# Fitting a nanobody to a Haloglomus DNA-binding protein

How do you grip a surface that mixes bare backbone, greasy side chains and charge? That is the problem at this site on a DNA-binding protein from Haloglomus, or possibly one domain of it. Glycines offer little to wrap around, while nearby carboxylates are costly to bury without hydrogen-bond partners.

Here is the target: MRYFDLVLASGGDSLHPIDGRLAAASGITRELLHHVDGYGDGTGALLYRLRGDPEAAAVAVQGDGLLDYDVTDPDADGGFYCYVRLIPADPTGTLLALCYEHALIIETPVTFREDGSLRVRIVGQHETLREALTTVSDGVQVTVEEVGHYTPGREDARSLLTERQRDIFETAVDRGYYRIPRGITQTELADELELAPSTVDEHLRKAESTMLSSILEQHQAQGSERA

And here is our starting nanobody: QVQLQESGGGLVQAGGSLRLSCAAAGRTSKILHQGWFRQAPGKEREFVGTMLISSRRRYYADSVKGRFIISRDNAKNTVYLQMNSLKPEDTAVYYCAAYVAKNGYYYGKQYWGQGTQVTVSS

Structure prediction before any mutation:
């Protein structure tokens, strides 16, 4: 079983006009794309994790391609969820086609890069992945960044982190914060990142909590989720 | 490959009702959803509502929820828009739209009708 890491680009275009409006809206930030679903009626659904003002998101999603939406109140972390039911447009139409027409799996959650681009991992058999990419020809530029053997579970934990949390966590790992003995202190790491030490500590603890909880939930889910 | 013909537009007083029809011809078995958009003078075209053919689910813009009802006559391949409690701001050209599958559900194309004028006088 293989994976392809894709970058979707169409001359700087967003995932969908709705996604483009969310990206451009003042006072909200896209953190994660938790869910991407297609249906046998040619429509789709997206579930976003956003940060900021839910009313700004409700305004931003209005327009072409929207069928329905809902937003939650912010939770204790200041994030909220935004559900969008939509008529697809490229590149979202291409993503839904890869999954629904070619029996490929989009690995979720998907994180947004700092430059606003979307990196998506598609999982399936090698021949199916190759055939599907040759079928995708018009209006969407798909860049394959990486191909490999799919190993479930490991990528799931890291993809639950926000881009900010991941950047801080990966910097900590790279500089030896988790080595024994440590290669860098928390204060030195904070100086390098231009953050307060308490801010670095908070982000590292959140990243650790998310990753460890994901590992434990995965073991529980494998033992208990069978209907 | 699909032709859409709207009818039923006209002039109506505020608070009144009007029913639009959109008959589809051609490769109608490939229509996945069919519905309505509108464009007021000087504005961008906006979504009004649609019906998903297989599930029969209906979706409406917030501005028309509770006032507009989409229905379908399967035998005639015709979708209707029943517009009730009409307001002057509903004045627009109403376009029928149909999303037609080609080589799969997500490789389809949207087809448009010519539009029908609806005018709501105050």
């Amino acid at each position: 079983m293989r994976y392809f890491d894709l970058v979707l680009a169409s001359g700087g275009d967003s995932l969908h006009p709705i996604d483009g409006r969310l990206a451009a809206a003042s006072g909200i930030t896209r953190e994660l794309l938790h869910h991407v679903d297609g249906y046998g009626d040619g429509t789709g659904a997206l579930l976003y994790r956003l940060r900021g003002d839910p009313e700004a998101a409700a305004v931003a999603v209005q327009g072409d391609g929207l069928l329905d939406y809902d937003v939650t109140d912010p939770d204790a972390d200041g994030g909220f969820y935004c559900y969008v039911r939509l008529i697809p447009a490229d590149p979202t139409g291409t993503l839904l086609a890869l999954c629904y027409e070619h029996a490929l799996i989009i690995e979720t959650p998907v994180t947004f890069r700092e430059d606003g681009s979307l990196r998506v991992r598609i999982v399936g058999q090698h021949e199916t992945l190759r055939e599907a990419l040759t079928t995708v020809s018009d209006g969407v530029q798909v860049t394959v960044e990486e191909v490999g053997h799919y190993t479930p579970g490991r990528e799931d934990a890291r993809s639950l982190l926000t881009e900010r949390q991941r950047d801080i966590f990966e910097t900590a790992v790279d500089r030896g914060y988790y080595r024994i003995p440590r290669g860098i202190t928390q204060t030195e790491l904070a100086d390098e990142l231009e953050l307060a030490p308490s801010t670095v500590d908070e982000h590292l603890r959140k990243a650790e909590s998310t990753m460890l909880s994901s590992i434990l939930e995965q073991h529980q889910a494998q033992g208990s989720e069978r209907a | 490959q699909v032709q859409l013909q709207e009818s039923g537009g006209g002039l109506v007083q505020a608070g009144g009702s009007l029913r639009l029809s959109c008959a589809a011809a051609g490769r109608t078995s490939k229509i996945l959803h069919q519905g309505w958009f509108r464009q007021a003078p000087g504005k961008e075209r906006e979504f009004v509502g649609t019906m998903l053919i297989s599930s029969r689910r209906r979706y409406y813009a917030d501005s028309v929820k509770g006032r507009f009802i989409i229905s379908r006559d399967n035998a005639k391949n015709t979708v209707y828009l029943q517009m009730n409690s009409l307001k002057p701001e509903d004045t627009a050209v109403y376009y029928c739209a149909a999303y037609v599958a080609k080589n799969g559900y997500y490789y389809g194309k949207q087809y448009w009708g010519q539009g029908t004028q609806v005018t709501v006088s105050s």

We number sequentially along each chain, without an antibody scheme. Every structure and outcome here is predicted, and no affinity has been measured.

At the start, the binder's CDR1 and CDR2 meet the target around D41, I87 and the strand residues L67, D68 and R85. CDR3 reaches the target's G38–G42 stretch and the helix carrying L96, A97 and Y100. Replacements are always in the binder, and we compare each mutant with the parent, the best design so far.

## Y59L/Y106N

Computed binding drops sharply with Y59L/Y106N. In the parent, CDR2's Y59 lies against target L67, D68 and R85, hydrogen-bonding to the arginine, while CDR3's Y106 covers target G38, Y39, L96 and Y100. Leucine lacks the hydroxyl and asparagine the broad ring, so either could be costly. The mutant has no reliable placement, leaving us only the old contacts to reason from.

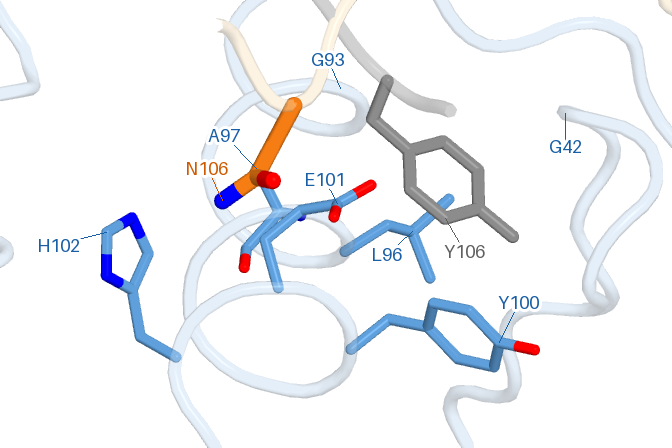
Y106N overlaid on the parent's pose near target L96, A97 and Y100, with the old side chain gray, the new one orange and target residues blue. In every panel, a dashed line is a polar contact in that particular model; the text counts only contacts that most of the models share.

## S54W/Y107R

The calculation strongly disfavors S54W/Y107R. CDR2's S54 only grazes target D41, and CDR3's Y107 rests on target A97. Tryptophan may crowd the aspartate, and arginine brings charge to a nonpolar contact, but the docking is too uncertain to tell.

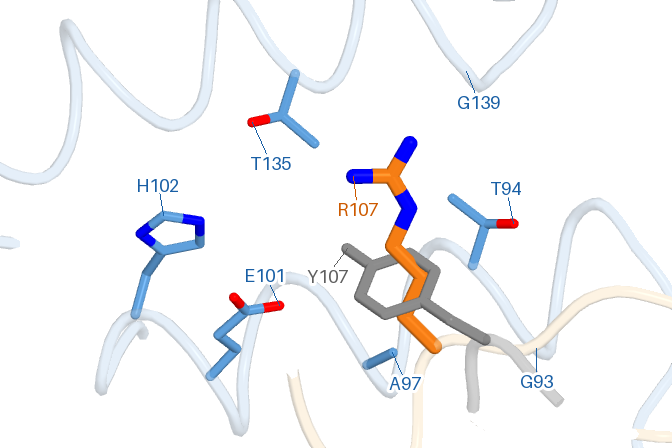
Y107R with target G93, T94, A97 and E101.

## Y59M/Y99L

With Y59M/Y99L, computed binding falls a long way, and no dependable pose emerges. Methionine cannot reproduce Y59's hydrogen bond to target R85. In CDR3, leucine replaces a flat ring lying on target G42, and may suit that exposed backbone less well.

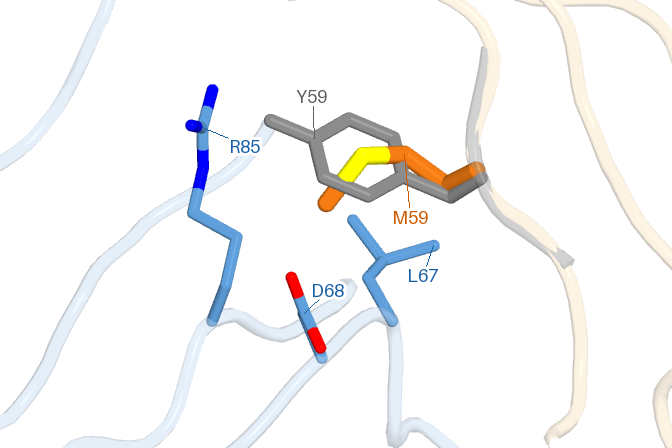
Y59M overlaid on the parent's pose beside target L67, D68 and R85.

## L52Y/Y107N

L52Y/Y107N is heavily disfavored by the calculation. CDR2's L52 touches target D41, where tyrosine may be too bulky, and asparagine offers target A97 less nonpolar surface than Y107 does. Without a trustworthy pose, both remain guesses.

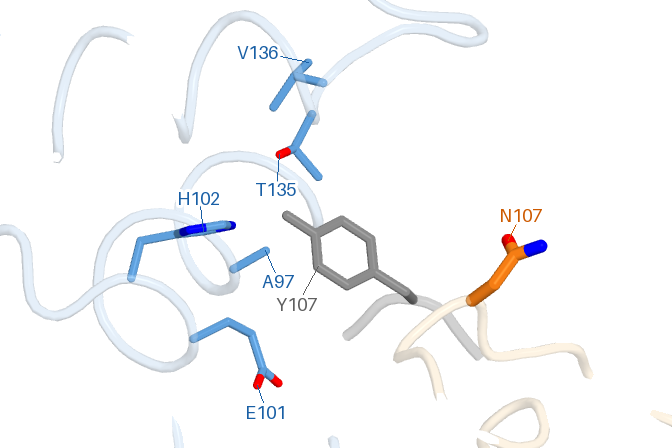
Y107N overlaid on the parent's pose near target A97, E101 and V136.

## H33I/Y107L

Computed binding goes far down for H33I/Y107L, and the model cannot place it with confidence. CDR1's H33 sits against target I87, and Y107 against target A97. Aliphatic side chains look reasonable for both neighbors, so these contacts do not explain the loss.

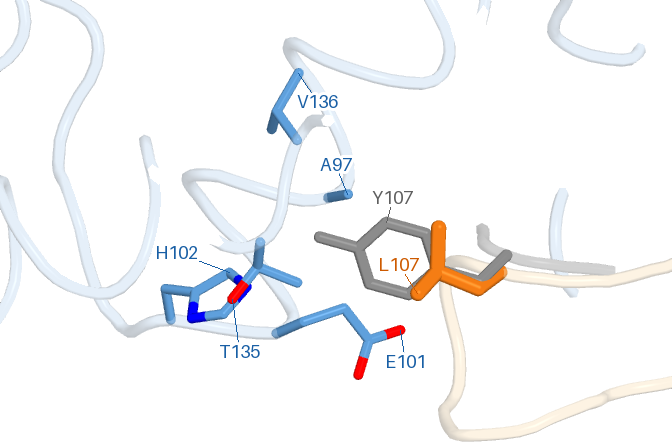
Y107L overlaid on the parent's pose near target A97, E101 and V136.

## H33I/L52I

For H33I/L52I, we see a large fall in computed binding and no settled pose. Isoleucine removes a polar ring beside target I87 and moves a branch toward the binder's backbone beside target D41. H33I recurs, which makes it a suspect, though it is never tested alone.

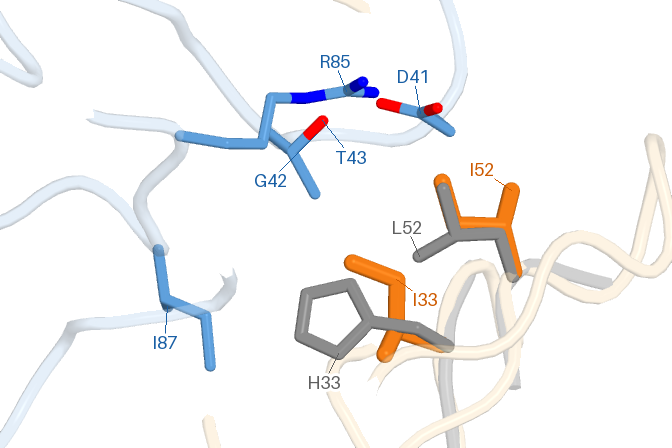
H33I/L52I overlaid on the parent's pose near target D41, G42 and I87.

## R57Y/Y59E

The calculation comes down hard against R57Y/Y59E, leaving its placement unresolved. Removing CDR2's R57 should ease repulsion with target R85. But glutamate gives up Y59's ring and puts negative charge near target D68, which may outweigh any relief.

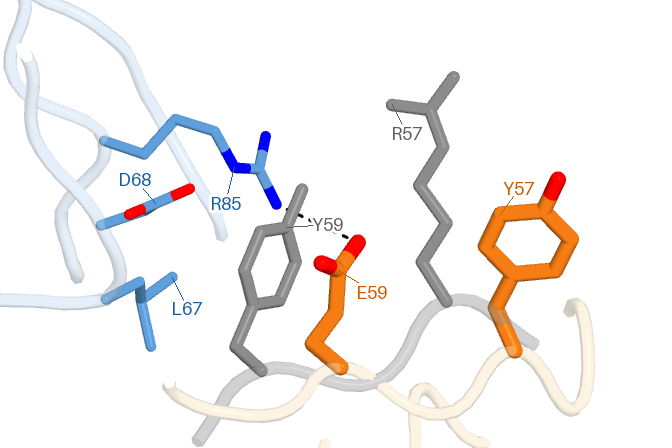
R57Y/Y59E with target L67, D68 and R85.

## L32I/Y59V

L32I/Y59V sends computed binding steeply down, again without a credible pose. Isoleucine reshapes the CDR1 side chain touching target D41 and G42. Valine is short and cannot hydrogen-bond to target R85 as Y59 does, plausibly the greater disruption.

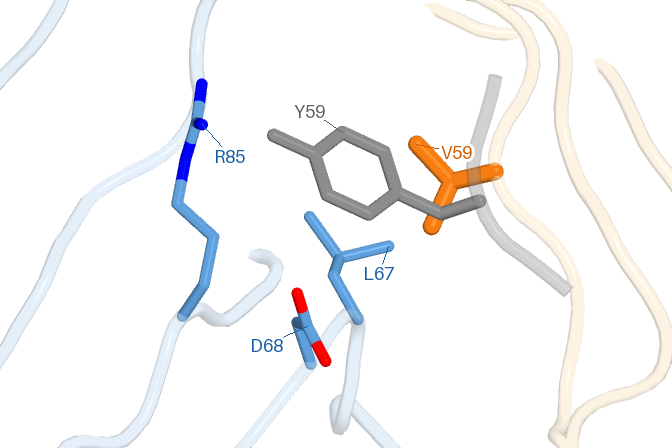
Y59V with target L67, D68 and R85.

## G104M/Y105D

Computed binding goes down with G104M/Y105D, whose docking is also uncertain. In CDR3, G104 just brushes target E101, and Y105 lies on target G40 and Y100. Methionine may crowd the loop, while aspartate trades packing surface for negative charge in an acidic neighborhood.

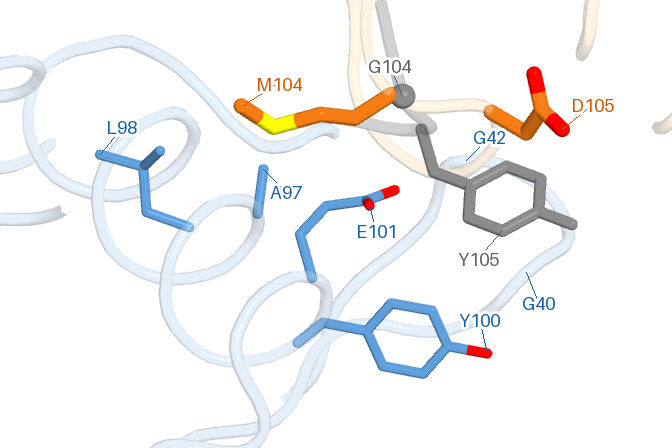
G104M/Y105D with target G40, Y100 and E101.

## L52T/Y105M

The calculation favors L52T/Y105M, which becomes the parent. T52 still touches target D41, and M105 keeps target G40 but leaves Y100. Elsewhere, binder S55 now touches and hydrogen-bonds to target D41, and binder Y99 hydrogen-bonds to the backbone of target P88, while binder L32 loses D41. Perhaps the smaller threonine lets CDR2 settle around the carboxylate, though we cannot divide the credit.

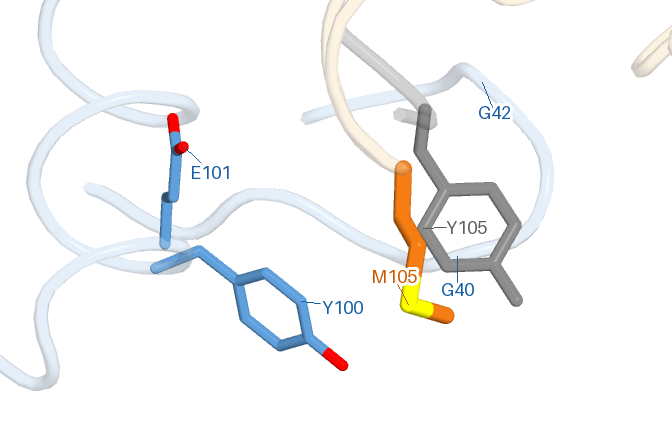
Y105M with target G40, G42, Y100 and E101.

## H33V/M105Y

H33V/M105Y loses a great deal of computed binding and has no convincing pose. In this parent, H33 touches target G42 and I87 and hydrogen-bonds to the G42 backbone, which valine's side chain cannot do. Restoring tyrosine also alters M105's contact with target G40, so histidine's role remains an inference.

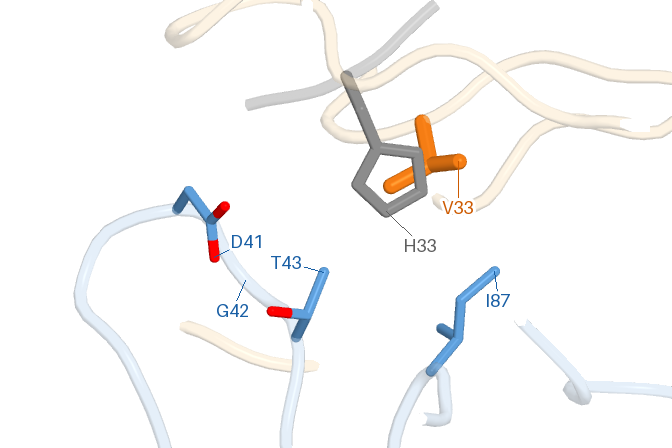
H33V with target D41, G42 and I87.

## Y99E/Y107M

Computed binding plunges for Y99E/Y107M, with no reliable docking. Y99 now lies on target G42 and I87 and bonds to the P88 backbone; Y107 touches target G93 and D90, hydrogen-bonding to the latter. Both hydroxyls disappear, and glutamate probably fits poorly against an isoleucine.

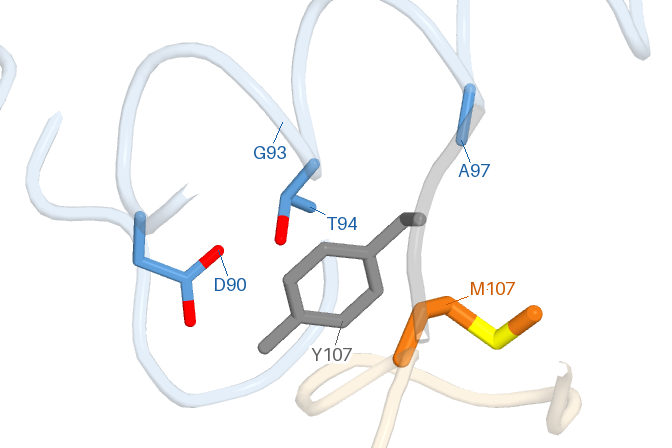
Y107M overlaid on the parent's pose near target D90, G93 and A97.

## Y99K/Q110R

Y99K/Q110R is also strongly disfavored, and its position is unclear. CDR3's Q110 hardly reaches target I87, whereas Y99 packs against it. Leucine, glutamate and lysine at binder position 99 all appear in losing mutants, suggesting that the ring matters more than charge.

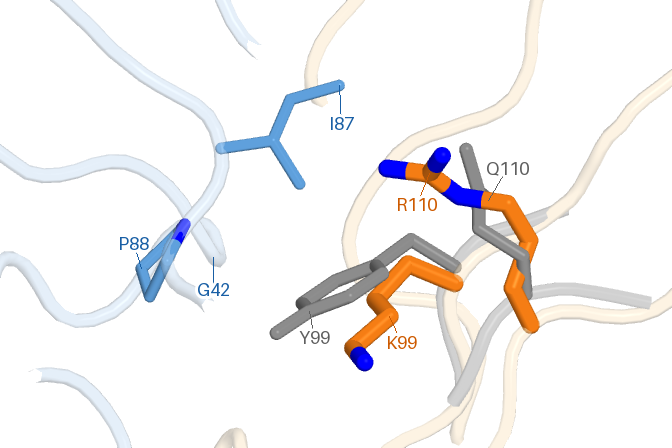
Y99K/Q110R overlaid on the parent's pose near target G42, I87 and P88.

## G104S/Y107L

Computed binding goes up with G104S/Y107L, and we carry both forward. Like the glycine, S104 only skims target A97. L107 gives up tyrosine's contact and hydrogen bond with target D90, and settles against the helix at G93, T94 and A97, a sensible home for leucine. Recall that Y107L loses when paired with H33I in the starting design, so its partner or the background evidently matters.

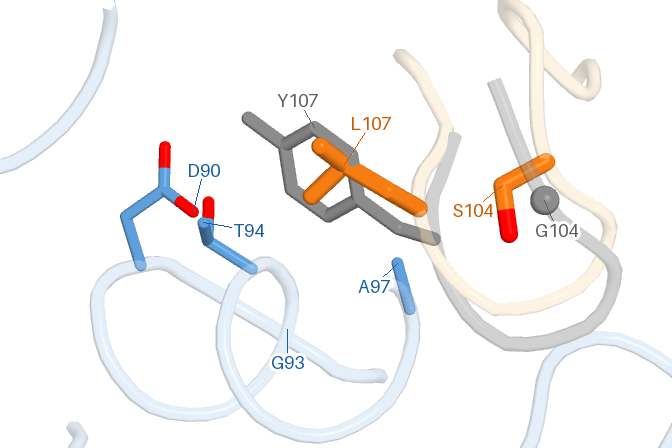
G104S/Y107L with target D90, G93, T94 and A97.

## L32Y/S55T

L32Y/S55T is favored by the calculation and becomes the parent. Y32 reaches target D41 as well as G42, which the leucine already touches. T55 keeps serine's hydrogen bond to target D41 and adds packing, plausibly through its methyl group. Elsewhere, binder S104 gains a hydrogen bond to target E101, and binder Y99 and M105 reach target P88 and G42 respectively, while binder H33 loses G42. The benefit may therefore be spread across the loops.

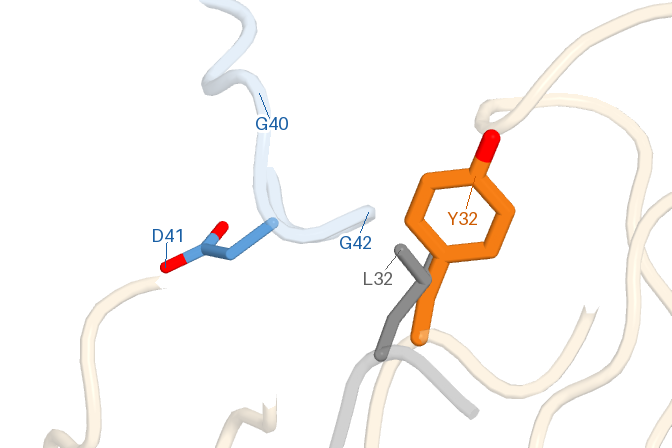
L32Y with target G40, D41 and G42.

## What this target wants

The best design carries L32Y/L52T/S55T/G104S/Y105M/Y107L: QVQLQESGGGLVQAGGSLRLSCAAAGRTSKIYHQGWFRQAPGKEREFVGTMTISTRRRYYADSVKGRFIISRDNAKNTVYLQMNSLKPEDTAVYYCAAYVAKNSMYLGKQYWGQGTQVTVSS

Its computed binding is far above the start's, although the predicted interface is only moderately confident.

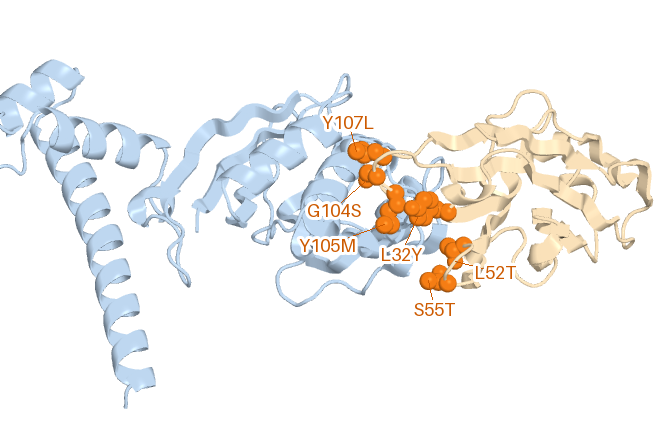
The final complex, with the target pale blue, the binder pale orange and side chains that differ from the start as orange spheres.

Because replacements come in pairs, our lessons for single positions are inferences. The predictions favor keeping the binder's rings: H33 against target I87, Y59 against target L67 and R85, Y99 across target G42, I87 and P88, and Y106 between target Y39 and the helix. The binder's framework adds F47 on target L67, a hydrogen bond from D62 to target Y69, and a salt bridge from K65 to target D68.

Around target D41, the predictions favor compact threonines at binder positions 52 and 55, with tyrosine at 32. In CDR3, they favor serine at 104 to hydrogen-bond with target E101, flexible methionine at 105 over target G40 and G42, and leucine at 107 against target G93, A97 and V136. They disfavor the mutants that strip the rings from binder positions 33, 59, 99 or 106, add bulk at 52, 54 or 104, or put charge at 105 or 107.